Designing a nanobody against Protein MIX23

The target is Protein MIX23 from Cnidaria: MSCEDFGEFKEALKVLRLIDDKIIYQLNKSIPTDSFAREINAEHKCRELYNELLAGYKTRDQAIKKCITLVSENTKQLRETNDKRPDDFQVMKDLRKEQTKLRLMQSELSVEEIIQQRTVKAFNERCWKYFKPPQ

The starting nanobody, numbered sequentially rather than by an antibody scheme: EVQLLESGGGEVQPGGSLRLSCAASGFTLGGYAMSWYRQAPGKQREWVSVIMKNGLIVYAESVKGRFTISRDNAKNTLYLQMSSLRAEDTAVYYCAKVDITGGILSIYWGQGTLVTVKP

Predicted structure:
Amino acid sequence: MSCEDFGEFKEALKVLRLIDDKIIYQLNKSIPTDSFAREINAEHKCRELYNELLAGYKTRDQAIKKCITLVSENTKQLRETNDKRPDDFQVMKDLRKEQTKLRLMQSELSVEEIIQQRTVKAFNERCWKYFKPPQ
Amino acid sequence: EVQLLESGGGEVQPGGSLRLSCAASGFTLGGYAMSWYRQAPGKQREWVSVIMKNGLIVYAESVKGRFTISRDNAKNTLYLQMSSLRAEDTAVYYCAKVDITGGILSIYWGQGTLVTVKP
């Protein structure tokens, strides 16, 4: 499972994050910044891109948070075991590794927020007058 | 049991073409993001291209314009059409499945197929 291997987790997450670069490219290519654009085509394209970013964000948020939960639960178990067997060097080593993995995954959640804010900003700047998201 | 089996590798002259195939079993290929990676001798594995579940395709800059990823859902097979091959394209090419079953993000690798550009 990739929650056990941060390298594989991050590689898979990088693949899913490629959709944001494509959305930004499509916004710049297909949604004009001036008022002479064909409004019906712009509204449809903005709605398409909005649905893509929602689906991508839901997927990535769920994946990062799930792994944080699983690694946090395992860290708690290792800490309890270490408290009961403080002279077991392998348990202490495993605890340190799991704590490092948890910190790295929490950092990826922070990176995810920055990535999503960038894309949402670009979307709003280009699409606000053509498409208003539900809510 | 997820299985990914690459084929179509071989020797080719610079400027030549090859088509790689990745036969998938144990899952429906079209329901997942599917990628090609490659690993040159002595180097880290690097990403080449992806086709997303919704059909969105992205390429690494080093292969854009020369490689084409595609899939055939009826045959449950992923393809990489490589053209204008260069010496630096020499590598073992891996098919990969990006999976989020149960909310757990995973990547599954094939065994790889060797592409060699040069006599």
């Amino acid at each position: 499972m990739s929650c056990e291997d941060f390298g594989e987790f991050k590689e898979a997450l990088k693949v899913l994050r490629l959709i944001d670069d494509k959305i930004i490219y499509q916004l710049n290519k297909s949604i004009p910044t001036d008022s002479f654009a064909r409004e019906i085509n712009a509204e449809h394209k903005c709605r398409e891109l909005y649905n893509e970013l929602l689906a991508g964000y839901k997927t990535r948020d769920q994946a990062i948070k799930k792994c944080i939960t699983l690694v946090s639960e395992n860290t708690k178990q290792l800490r309890e075991t270490n408290d009961k067997r403080p002279d077991d060097f392998q348990v202490m080593k495993d605890l340190r590794k799991e704590q490092t993995k948890l910190r790295l995954m929490q950092s990826e959640l922070s990176v995810e927020e920055i990535i999503q804010q960038r894309t949402v900003k670009a979307f709003n700047e280009r699409c606000w007058k053509y498409f208003k998201p539900p809510q | 049991e997820v299985q990914l089996l690459e084929s179509g590798g071989g020797e080719v002259q610079p400027g030549g073409s090859l088509r790689l195939s990745c036969a998938a079993s144990g899952f429906t290929l079209g329901g997942y993001a599917m990628s090609w990676y490659r690993q040159a001798p002595g180097k880290q594995r690097e990403w080449v291209s992806v086709i997303m579940k919704n059909g969105l395709i992205v390429y690494a800059e080093s292969v854009k314009g020369r490689f084409t990823i595609s899939r055939d859902n009826a045959k449950n097979t992923l393809y990489l059409q490589m053209s204008s091959l260069r010496a630096e394209d020499t590598a073992v090419y891996y098919c990969a499945k990006v999976d989020i079953t149960g909310g757990i993000l995973s990547i599954y690798w094939g065994q790889g197929t060797l592409v060699t550009v040069k006599p």

All structures and binding outcomes here are computed from modelled interfaces, not measured.

1. Problem: In the binder's CDR3 loop, Ile100 rests against target Thr59 and Ala63, and Ile107 against target Glu8. How should p.Ile100Gln/p.Ile107Arg rank against the starting design, our first baseline? Solution: Far below it in predicted binding, so the baseline stays. The mutant cannot be placed reliably on the target, so there are no new contacts to interpret. Either polar replacement may disturb the packing of an isoleucine.

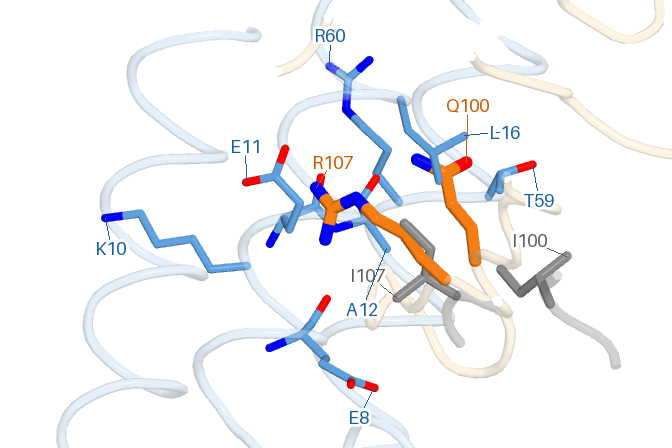
Replacements p.Ile100Gln/p.Ile107Arg laid onto the earlier pose, with old side chains gray, new ones orange, and target residues including Glu8, Glu11 and Thr59 blue. Throughout, dashed lines are the polar contacts of just the one model drawn; the discussion ignores those that don't recur across predictions.

2. Problem: Binder Leu56 in CDR2 touches target Ile19 and Lys22, while Val98 in CDR3 touches target Val15. Judge p.Leu56Tyr/p.Val98Ile: does predicted binding drop? Solution: No, it climbs, and this mutant becomes the baseline. Tyr56 lies against target Lys22, and Ile98 against target Ala12. The larger side chains may fill the interface better, although neither can be credited separately.

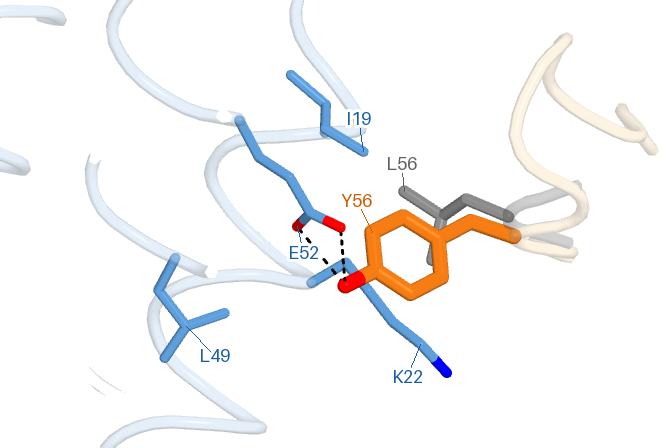
Replacement p.Leu56Tyr with target Ile19, Lys22, Leu49 and Glu52.

3. Problem: Binder Val50 in CDR2 meets target Val15, and Ile98 meets target Ala12. Does p.Val50Tyr/p.Ile98Arg improve complementarity at the interface? Solution: No, predicted binding worsens greatly, and the baseline stands. No dependable pose emerges. A bulky ring and a charged side chain are plausibly hard to accommodate against these small nonpolar residues.

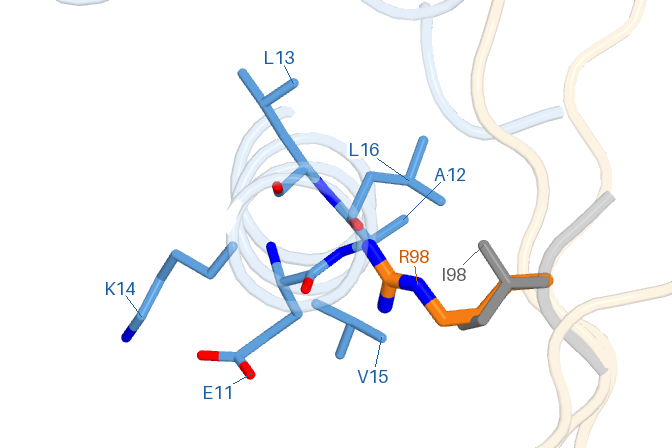
Replacement p.Ile98Arg laid onto the earlier pose, with target Ala12, Val15 and Leu16.

4. Problem: Binder Gly103 in CDR3 only grazes target Gln62, Ala63 and Lys66. Following p.Gly103Ala, how does the binder compare with the baseline? Solution: It is predicted to bind better, and the replacement is kept. Ala103 settles against target Gln62 and Lys66. Elsewhere, binder Tyr37 regains a hydrogen bond to target Glu11, and binder Met52 picks up target Leu16 and Ile19. The added methyl group probably supplies packing, and it may also steady the loop, since alanine allows fewer backbone shapes than glycine.

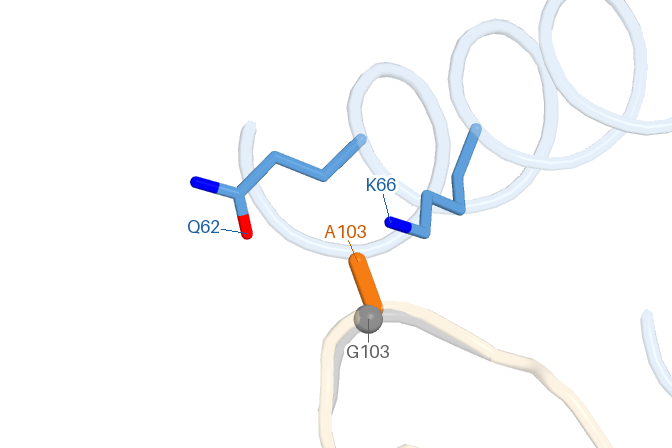
Replacement p.Gly103Ala with target Gln62 and Lys66.

5. Problem: In CDR2, binder Met52 contacts target Leu16, Leu18 and Ile19, while Tyr56 now contacts target Ile19 and Lys22. Consider p.Met52Phe/p.Tyr56Thr. Does it raise, lower, or preserve binding? Solution: It lowers predicted binding, so the baseline is unchanged. Both new residues keep those partners, and Thr56 adds a hydrogen bond to target Glu52, but binder Ile107 loses its packing against target Glu8. Giving up the broad tyrosine ring may be costly in this setting, though the contacts do not settle the cause.

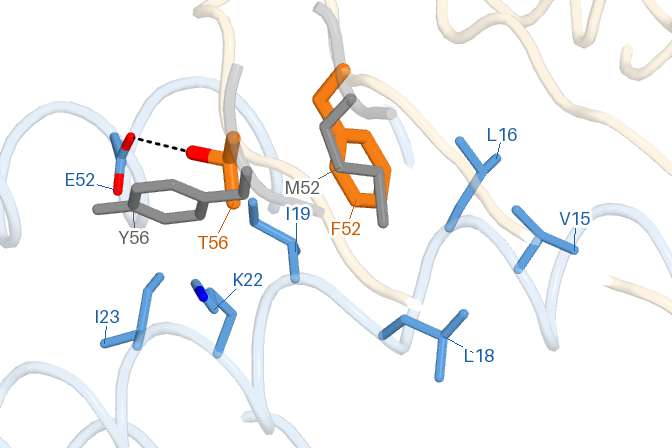
Replacements p.Met52Phe/p.Tyr56Thr with target Leu16, Leu18, Ile19, Lys22 and Glu52.

6. Problem: Binder Met52 sits against target Leu16, Leu18 and Ile19. Binder Ala33 (CDR1), Ile57 (CDR2) and Gly102 (CDR3) merely brush target Leu16, Lys22 and Lys66, respectively. Can you tell whether p.Ala33Val/p.Met52Phe/p.Ile57Thr/p.Gly102Asp improves or worsens binding? Solution: It improves predicted binding, and all four replacements enter the baseline. Val33 presses on target Leu16, Phe52 keeps methionine's partners, and Asp102 remains peripheral. Backbone hydrogen bonds form from binder Thr57 to target Lys22 and from binder Ile107 to target Glu8, which loses its hydrogen bond to binder Trp109. Fuller coverage of the hydrophobic patch may explain the gain, but no single replacement is isolated.

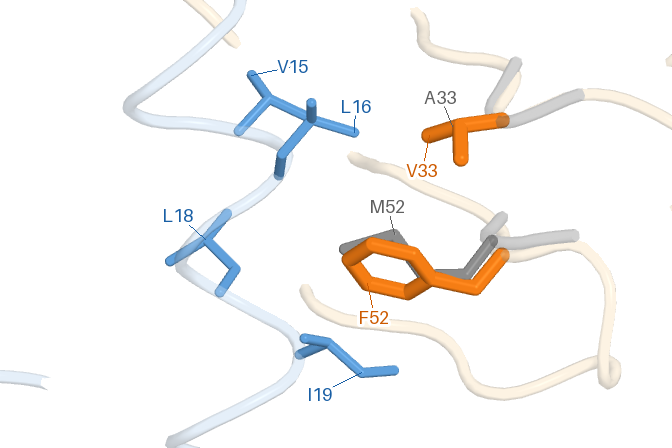
Replacements p.Ala33Val/p.Met52Phe with target Val15, Leu16, Leu18 and Ile19.

7. Problem: In CDR3, Ile100 now only skims target Thr59 and Ala63, and Asp102 skims target Lys66. Binder Ala103 leans on target Gln62 and Lys66, and Ile104 on target Met1 and Lys66. How should p.Ile100Asn/p.Asp102Tyr/p.Ala103Asn/p.Ile104Ser rank against the baseline? Solution: Below it in predicted binding, so none is kept. Asn100 meets target Leu16 and hydrogen-bonds to target Thr59, and Tyr102 reaches target Gln62. However, Asn103 and Ser104 hardly engage the target, and binder Leu105 loses target Leu16. The lost nonpolar packing seems to outweigh the new contacts.

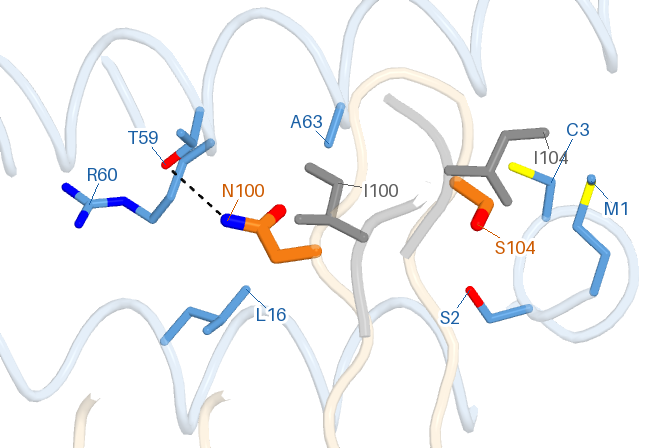
Replacements p.Ile100Asn/p.Ile104Ser with target Met1, Leu16, Thr59 and Ala63.

8. Problem: Binder Asn54 in CDR2 both packs against and hydrogen-bonds to target Glu52. Judge p.Asn54Ser: does predicted binding drop? Solution: No, it holds about steady, and the baseline retains Asn54. Ser54 preserves the hydrogen bond, while binder Tyr56 gains a hydrogen bond to target Lys45 and contact with target Leu49. A small hydroxyl side chain can apparently stand in for the amide.

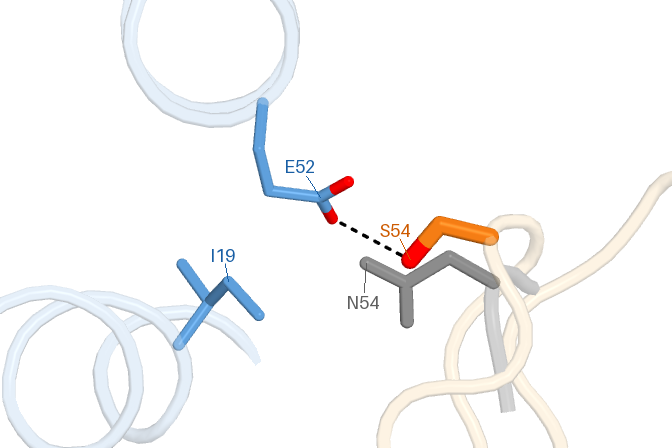
Replacement p.Asn54Ser with target Ile19 and Glu52.

9. Problem: Binder Ile107 lies across target Glu8, Glu11 and Ala12, with a backbone hydrogen bond to Glu8. Does p.Ile107Arg improve complementarity at the interface? Solution: No, predicted binding worsens sharply, and Ile107 stays. Arg107 forms a salt bridge with target Glu8 and still touches Glu11 and Ala12. Yet binder Tyr37 loses both its hydrogen bond and its packing with target Glu11, and binder Ile98 loses target Ala12. The long arginine probably displaces neighbouring contacts worth more than its charge pair. This replacement could also account for the first mutant's result.

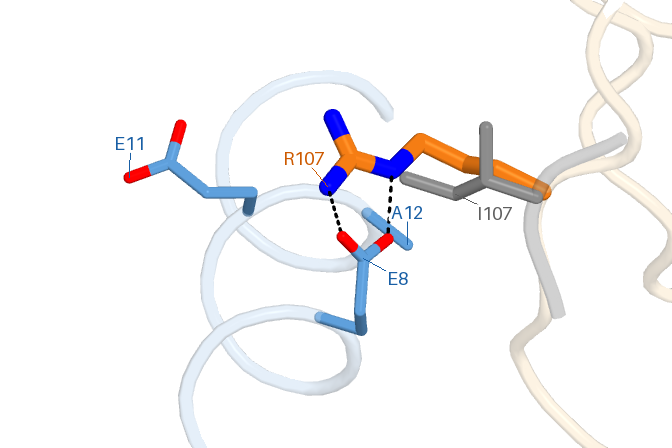
Replacement p.Ile107Arg with target Glu8, Glu11 and Ala12.

10. Problem: In CDR2, binder Tyr56 spans target Ile19, Lys22 and Gln26, and Val58 touches target Leu18. Following p.Tyr56Thr/p.Val58Thr, how does the binder compare with the baseline? Solution: It is predicted to bind worse and is set aside. Thr56 retains only target Lys22, Thr58 still meets target Leu18, and binder Asn54 loses its packing against target Glu52. Shorter reach at position 56, a polar hydroxyl beside a leucine, or both may be responsible.

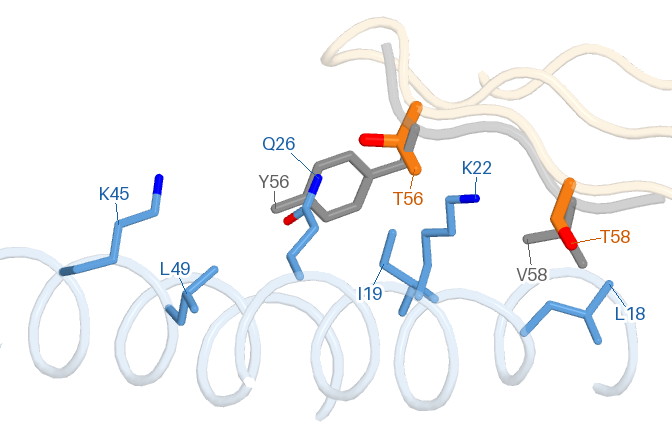
Replacements p.Tyr56Thr/p.Val58Thr with target Leu18, Ile19, Lys22 and Gln26.

11. Problem: Binder Asn54 hydrogen-bonds to target Glu52, and Ala103 rests on target Gln62 and Lys66. Consider p.Asn54Ser/p.Ala103Gly. Does it raise, lower, or preserve binding? Solution: It lowers predicted binding, and the baseline holds. Both new residues make only faint contact, and the backbone hydrogen bonds from binder Thr57 to target Lys22 and binder Ile107 to target Glu8 disappear. Since p.Asn54Ser alone is about neutral, losing the alanine methyl is the likelier cause here.

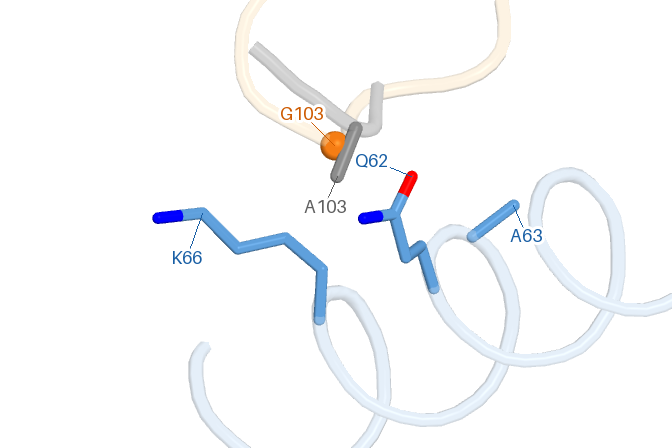
Replacement p.Ala103Gly with target Gln62, Ala63 and Lys66.

12. Problem: Binder Thr28 and Gly30 in CDR1 have no lasting target contact, whereas Asn54 engages target Glu52, and Ala103 engages target Gln62 and Lys66. Can you tell whether p.Thr28Ala/p.Gly30Lys/p.Asn54Ser/p.Ala103Gly improves or worsens binding? Solution: It worsens predicted binding, so nothing carries forward. Ala28 and Lys30 find no steady partner, Ser54 and Gly103 scarcely reach the target, and binder Thr57 again loses its bond to target Lys22. The CDR1 replacements appear not to offset the pair shared with the previous mutant.

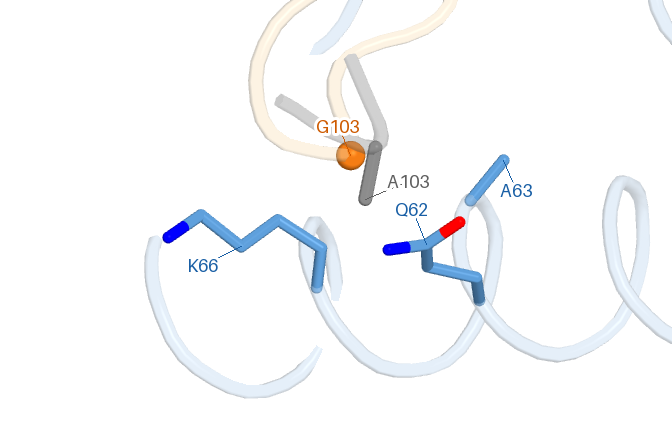
Replacement p.Ala103Gly in this mutant, beside target Gln62, Ala63 and Lys66.

13. Problem: Binder Ile100 makes only glancing contact with target Thr59 and Ala63. How should p.Ile100Ser rank against the baseline? Solution: About level in predicted binding, and Ile100 remains. Ser100 just brushes target Thr59. A side chain that packs so lightly can presumably become small and polar at little cost.

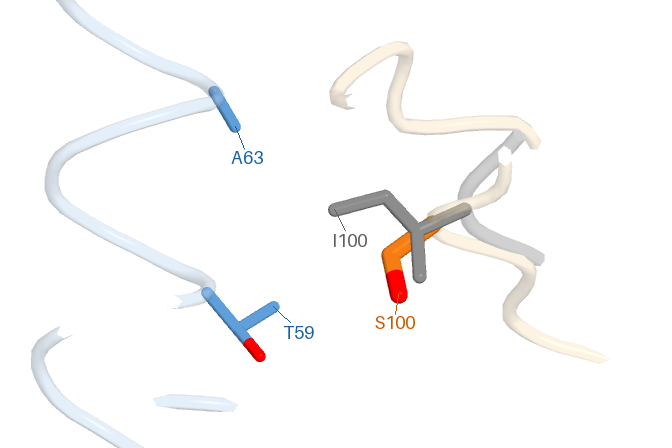
Replacement p.Ile100Ser with target Thr59 and Ala63.

14. Problem: Binder Tyr32 in CDR1 has no steady partner. Binder Asn54 contacts target Glu52; Tyr56 contacts target Ile19, Lys22 and Gln26; and Ala103 contacts target Gln62 and Lys66. Judge p.Tyr32Ala/p.Asn54Ser/p.Tyr56Thr/p.Ala103Gly: does predicted binding drop? Solution: No, it holds roughly steady, and the baseline stays. Ser54 and Thr56 both hydrogen-bond to target Glu52, and Thr56 keeps target Ile19 and Lys22. Ala32 has no stable contact, Gly103 makes little, and binder Phe52 loses target Leu18. The contacts do not explain why replacements found in poorer mutants are tolerated together, but the result suggests that their effects depend on context.

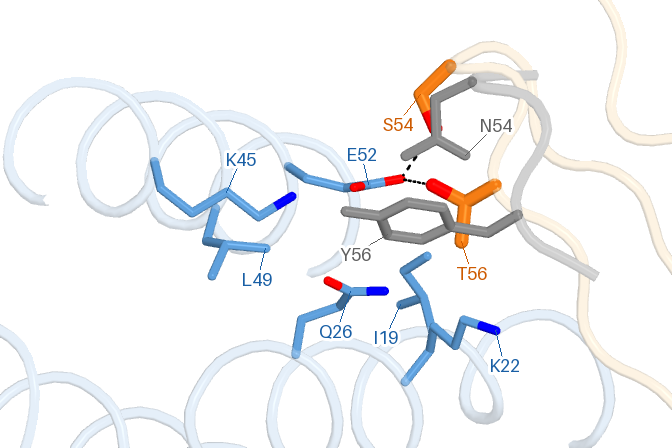
Replacements p.Asn54Ser/p.Tyr56Thr with target Ile19, Lys22, Gln26 and Glu52.

15. Problem: Binder Phe52 covers target Leu16, Leu18 and Ile19, and Asn54 hydrogen-bonds to target Glu52. Does p.Phe52Trp/p.Asn54Arg improve complementarity at the interface? Solution: No, predicted binding worsens, and neither replacement is kept. Arg54 forms salt bridges with target Glu48 and Glu52, but Trp52 loses target Leu16, and binder Val58 loses target Leu18. The larger side chains may shift CDR2 on the hydrophobic patch, a cost the charge pairs apparently do not repay.

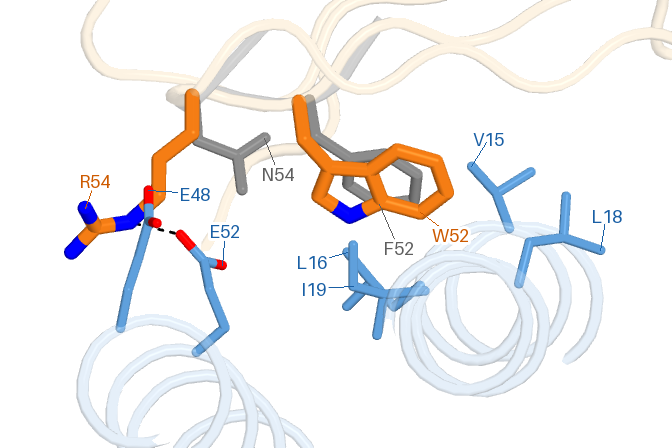
Replacements p.Phe52Trp/p.Asn54Arg with target Leu16, Leu18, Ile19, Glu48 and Glu52.

The best design overall is mutant 6, which is predicted to bind far better than the start and has a confidently modelled interface. It carries p.Ala33Val/p.Met52Phe/p.Leu56Tyr/p.Ile57Thr/p.Val98Ile/p.Gly102Asp/p.Gly103Ala.

Its sequence is: EVQLLESGGGEVQPGGSLRLSCAASGFTLGGYVMSWYRQAPGKQREWVSVIFKNGYTVYAESVKGRFTISRDNAKNTLYLQMSSLRAEDTAVYYCAKIDITDAILSIYWGQGTLVTVKP

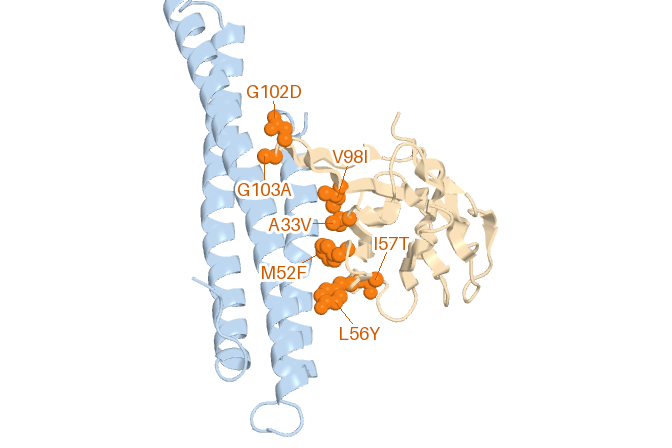
The whole final complex, with the target pale blue, the binder pale orange and the side chains that differ from the start as orange spheres.

What does MIX23 want from a binder? The predictions favor close nonpolar packing along the helical surface formed by target Ala12, Val15, Leu16, Leu18 and Ile19. The binder supplies it with aliphatic Val33, Val50, Val58 and Ile98 and aromatic Trp47, Phe52 and Tyr56. Binder Leu105, never replaced here, nestles among target Phe9, Ala12, Leu13, Leu16 and Ala63. Nearby, the favored design sets a small Ala103 against target Gln62 and Lys66, and a hydrophobic Ile104 against target Met1 and Lys66.

Around this core, the predictions favor uncharged partners for the target's glutamates: binder Ile107 at target Glu8, framework Tyr37 at target Glu11, and asparagine or serine at binder position 54 for target Glu52. Binder Thr57 adds a backbone hydrogen bond to target Lys22, and binder position 100 tolerates serine.

The clearest thing to avoid is arginine at binder position 107. The predictions also disfavor the bulky pairs p.Val50Tyr/p.Ile98Arg and p.Phe52Trp/p.Asn54Arg, and most, though not all, combinations that trim binder Tyr56 or Ala103. On this surface, they favor keeping the existing packing over adding a salt bridge at its expense.